# Mutations in a minibinder against a Glycomyces PAS domain-containing protein

The target was a PAS domain-containing protein from Glycomyces.

Target sequence: MTQLELVIPLRASAPGPDGRRLDPALATWRAAVSASADACMLLAADTRVVAVSRAARHLLGLRADVEHHMPRFLDTGLRFLDFTAGAHPLVDAELARLAPVQALQTDALERSLMRIEHRGVHRTFDVTASPLHSPPRLDAIGSLAFLTPIGPS

Starting binder sequence: SDRIRLYIKVLRLFVDFITFMLKEVKNGDDKEEAIESVEDLKSPVKYFFIYNPIKMLGEDDDDDDDEEELEIELKILDFSLESFEESN

All structures and binding outcomes described here were predicted by computation, and none was measured.

## V10I and L13W

The first mutant carried V10I and L13W in the binder's first helix. Val10 had packed against target Trp29 and Phe146, and Leu13 against those residues plus Ala32, Val33 and Leu144. Predicted affinity fell sharply relative to the starting design, which remained the parent sequence. No reliable complex emerged, possibly because the larger side chains overfilled this hydrophobic patch.

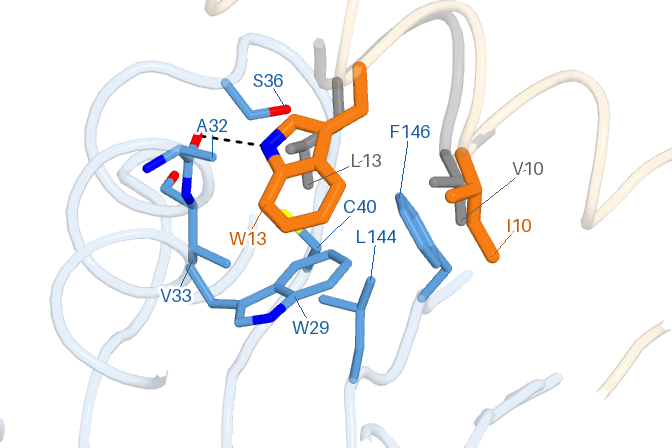
V10I and L13W near target Trp29, Val33 and Phe146, with old side chains in gray, new ones in orange and target residues in blue. Each close-up shows one of several predicted models, with close polar atoms joined by dashes; a bond that most other predictions lack is treated as absent in the text.

## L6R and D40E

L6R replaced a leucine lying on target Leu109, Thr128 and Phe146, while D40E lengthened a second-helix aspartate that only grazed target Thr28. The mutant was a far poorer predicted binder and could not be placed with confidence. Arginine probably suited this largely nonpolar site badly, although D40E was not tested separately.

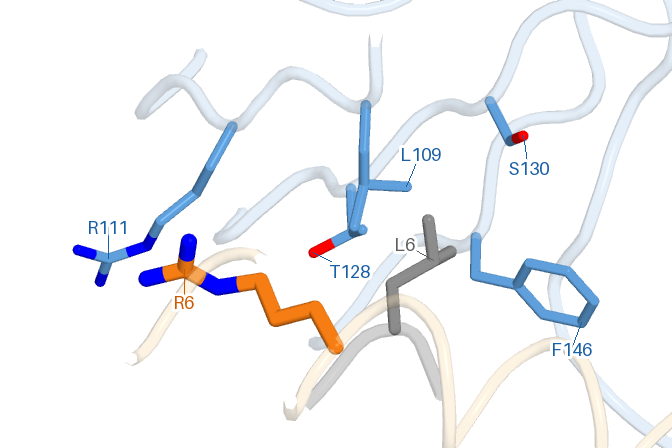
L6R beside target Leu109, Arg111, Thr128 and Phe146.

## D16Y and L41D

Binder Asp16, changed by D16Y, had hydrogen-bonded to the backbone of target Ala37. Leu41, changed by L41D, had rested on target Thr28 and Trp29. This mutant was predicted to bind much worse, and its binding mode was uncertain. Either losing the hydrogen bond or burying a charge against the tryptophan could have been responsible.

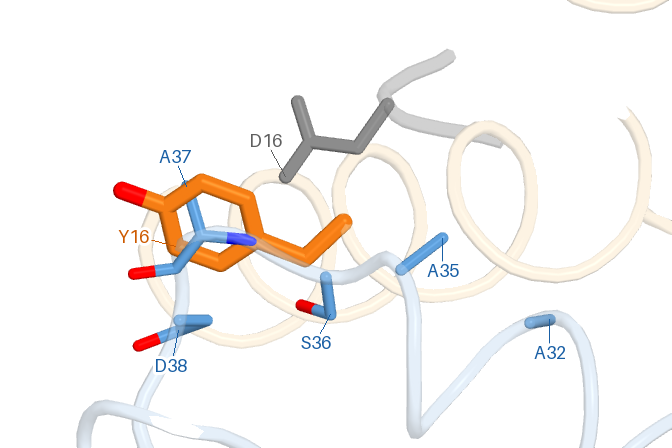
D16Y near target Ser36, Ala37 and Asp38, with the mutant overlaid on the parent's pose.

## R3K and F17Q

R3K altered a binder arginine that brushed target Leu109, and F17Q removed a ring covering target Ala31 and Ala32. Predicted affinity dropped steeply. Lys3 packed on Leu109 and Gln17 still reached both alanines, but binder Leu41 and Val45 lost target Trp29. A polar amide was probably a poor cover for the alanine methyl groups, though R3K may have contributed.

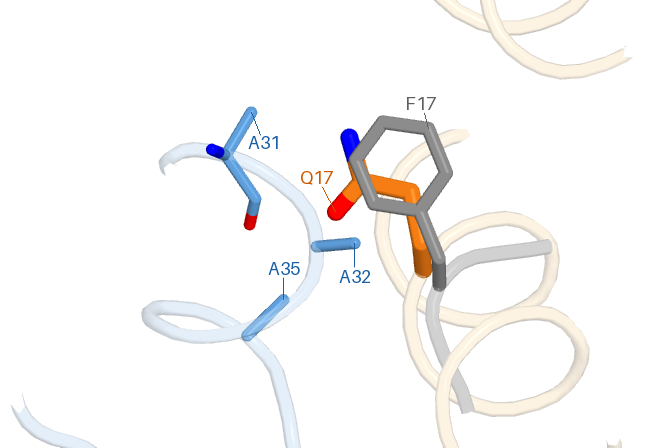
F17Q opposite target Ala31, Ala32 and Ala35.

## P44V and S80L

P44V replaced a second-helix proline that touched target Trp29, and S80L changed a third-helix serine with no persistent target contact. Predicted affinity was essentially unchanged, and neither mutation was kept. Val44 reached target Ala25 and Thr28 as well as Trp29, while Leu80 stayed off the interface. Small losses elsewhere, including the contact of binder Leu41 with Trp29, may have offset the added packing.

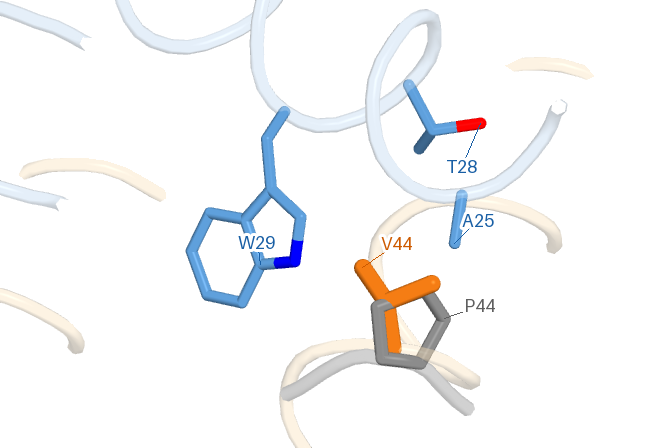
P44V beside target Ala25, Thr28 and Trp29.

## L13Y and D16G

L13Y altered the binder leucine between target Trp29, Val33 and Phe146, while D16G removed the side chain bonded to target Ala37. The result was a much poorer predicted binder with no dependable docking position. Tyrosine may have crowded the site, and glycine would both forfeit the hydrogen bond and tend to destabilize the helix.

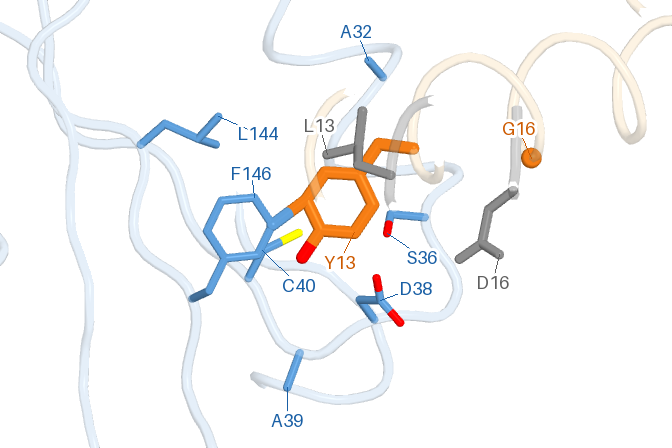
L13Y and D16G near target Ala32, Ser36, Asp38 and Phe146.

## D16S and Y47F

D16S shortened the binder's link to target Ala37, and Y47F removed the hydroxyl from a ring lying on target Pro135. The mutant was predicted to bind worse. Phe47 kept the proline contact, but Ser16 made no lasting contact, and the salt bridge from binder Lys9 to target Asp38 disappeared. This suggested that serine was too short to anchor the target loop.

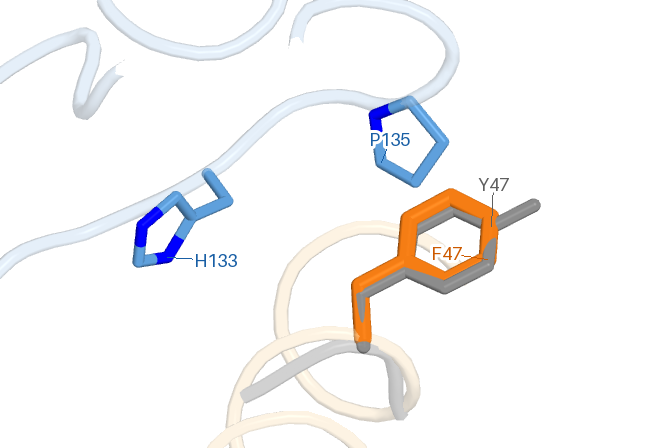
Y47F beside target His133 and Pro135.

## R3L and F20V

R3L replaced the binder arginine at the edge of target Leu109, and F20V shrank the side chain on target Ala35. Predicted affinity rose, and this mutant became the parent sequence. Leu3 packed on Leu109, Val20 retained Ala35, and binder Arg5 no longer lay close to the like charge of target Arg111. Added hydrophobic contact and reduced repulsion were plausible causes, but neither mutation could be credited alone.

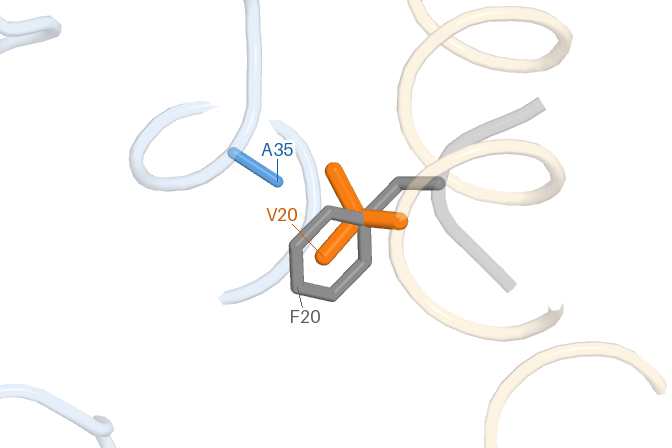
F20V opposite target Ala35.

## E33L and P44Q

E33L changed a binder glutamate that skimmed target Leu10, and P44Q replaced the proline on target Trp29. This mutant was a better predicted binder, and both mutations were carried forward in the new parent sequence. Leu33 made no consistent contact, whereas Gln44 packed on target Ala25, Thr28 and Trp29 and hydrogen-bonded to Ser134. Valine had reached the same packing partners without a net gain, so the hydrogen bond may have made the difference.

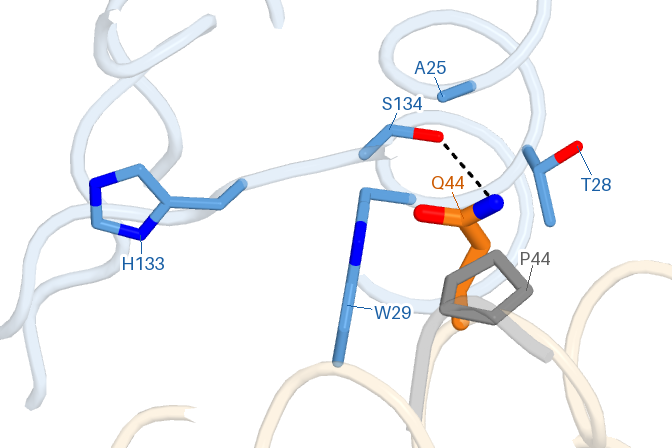
P44Q among target Ala25, Thr28, Trp29 and Ser134.

## L6F and L13F

L6F and L13F enlarged two binder leucines. Leu6 had touched target Leu109 and Phe146, and Leu13 had touched target Trp29, Ala32, Val33, Ser36 and Phe146. Predicted affinity fell. Phe6 extended to target Thr128, Ala129, Ser130 and Leu144, and Phe13 reached Cys40. However, binder Val10 lost Trp29 and Phe146, and the Lys9 salt bridge broke, suggesting that the rings displaced the helix. Every mutant with an aromatic residue at position 13 had now fared worse.

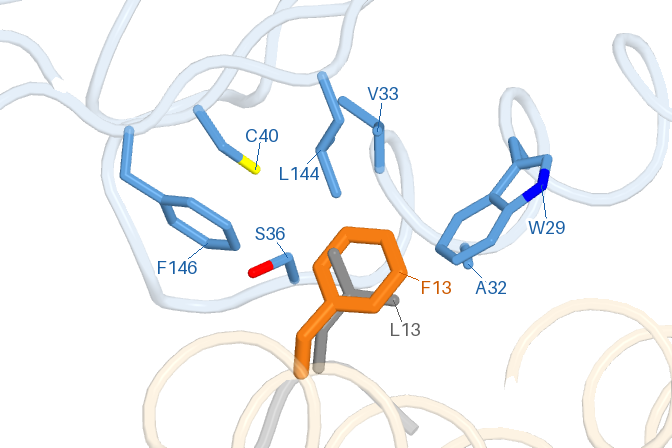
L13F among target Trp29, Val33, Cys40 and Phe146.

## F17Y and E24A

F17Y added a hydroxyl to the binder ring on target Ala31 and Ala32, and E24A trimmed a glutamate with no regular target partner. The mutant was predicted to bind about as well as the parent sequence, which was retained. Tyr17 kept both alanines and added target Val7, while Ala24 only grazed target Gln3 and Leu4. Unlike glutamine, tyrosine presumably preserved the broad nonpolar cover.

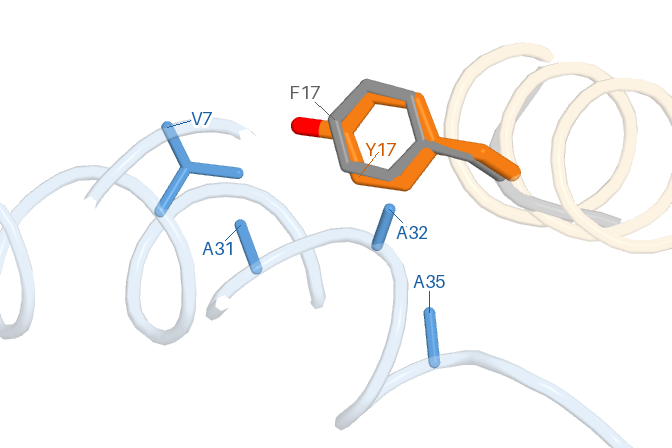
F17Y near target Val7, Ala31 and Ala32.

## L6W and Y47D

L6W enlarged the binder leucine on target Leu109 and Phe146, and Y47D replaced the ring on target Pro135. Predicted binding was far worse. Trp6 spread across the target's strands much as Phe6 had. Asp47 still touched Pro135, but binder Gln44 lost target Thr28 and its bond to Ser134. A small charged group was probably a poor substitute for a ring against proline.

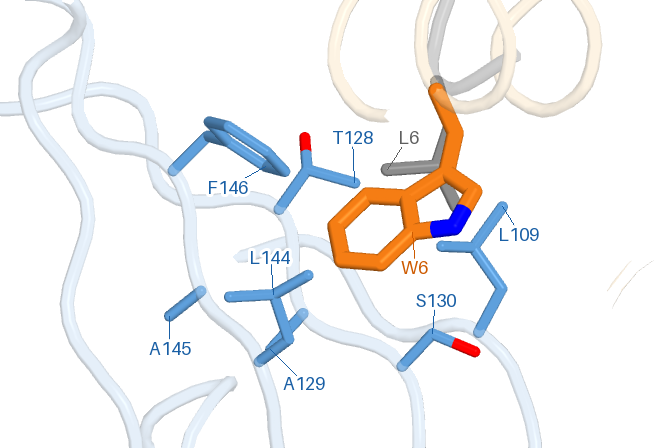
L6W over target Leu109, Thr128, Ser130, Leu144 and Phe146.

## L6W and L33E

The next mutant paired L6W, again at the Leu109 and Phe146 site, with L33E, which restored glutamate at a binder position lacking stable contacts. Predicted affinity held about level, and the parent sequence stayed. Trp6 packed widely and hydrogen-bonded to the backbone of target Leu144, but binder Leu13 lost target Phe146, and Leu41 lost Trp29 and Ala32. Tryptophan thus seemed tolerated, implicating Y47D in the preceding decline. The result also suggested that P44Q, rather than E33L, had driven the earlier gain.

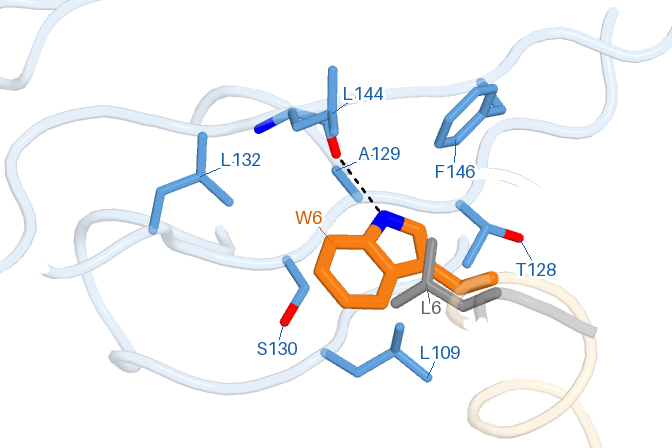
L6W near target Leu109, Ser130, Leu132, Leu144 and Phe146.

## D2E and L41R

D2E lengthened the binder's salt-bridge partner for target Arg111, and L41R replaced the leucine on target Thr28, Trp29 and Ala32. The mutant was a far poorer predicted binder. Glu2 kept the salt bridge. Arg41 packed on Thr28 and hydrogen-bonded to its backbone but left Trp29 and Ala32, and the binder's links to target Asp38 and Ser134 were lost. The charge at position 41 was the likelier cause.

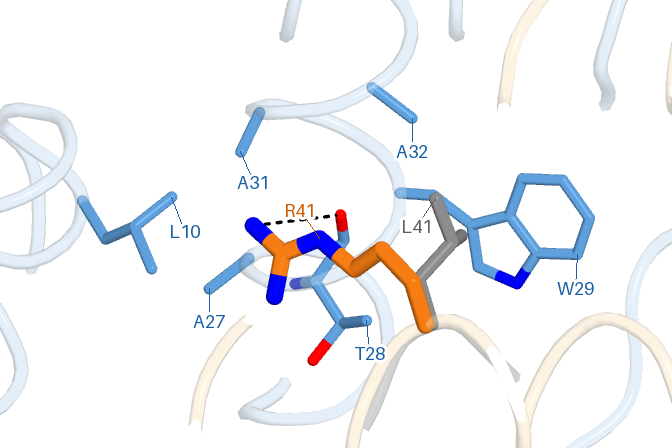
L41R near target Thr28, Trp29 and Ala32.

## L6M and L41K

L6M changed the binder leucine on target Leu109 and Phe146, and L41K changed the one on target Thr28, Trp29 and Ala32. Predicted affinity fell markedly, and no credible bound arrangement was found. Because methionine preserved hydrophobicity, lysine was the stronger suspect, in keeping with the aspartate and arginine mutants at position 41.

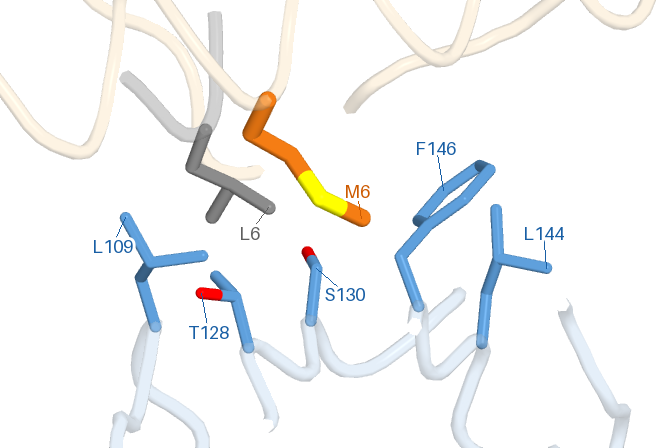
L6M near target Leu109, Thr128 and Phe146.

## The best design and what the predictions favored

The best design carried R3L, F20V, E33L and P44Q. It was a better predicted binder than the starting design, and its interface was modelled with confidence.

Final binder sequence: SDLIRLYIKVLRLFVDFITVMLKEVKNGDDKELAIESVEDLKSQVKYFFIYNPIKMLGEDDDDDDDEEELEIELKILDFSLESFEESN

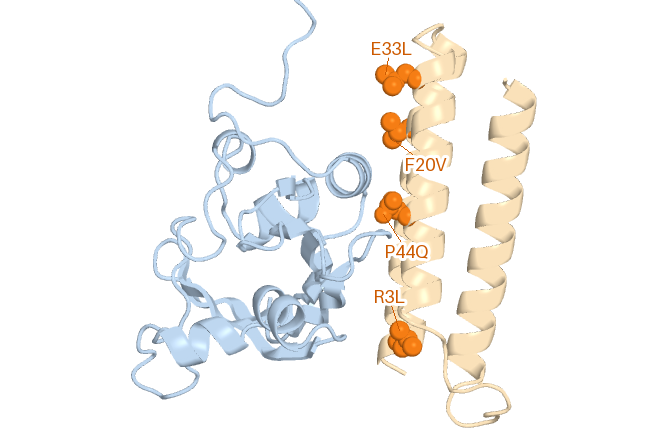
The final complex, with the target in pale blue, the binder in pale orange and side chains that differ from the start as orange spheres.

The predictions favored a hydrophobic core against target Trp29, Ala32 and Phe146, supplied by binder Val10, Leu13 and Leu41. Around it, they favored nonpolar residues at binder positions 3 and 6 against target Leu109, a ring at 17 over Ala31 and Ala32, and a ring at 47 on Pro135. Valine sufficed at position 20. The preferred polar anchors ran from binder Asp2, Lys9, Asp16 and Gln44 to target Arg111, Asp38, the Ala37 backbone and Ser134, respectively.

Although mutations were always tested in pairs, the predictions argued against charges at binder positions 6, 41 and 47, aromatic residues at 13, glutamine at 17 and replacement of Asp16. Larger side chains that added contacts brought no predicted benefit when neighboring residues lost their hold on the core.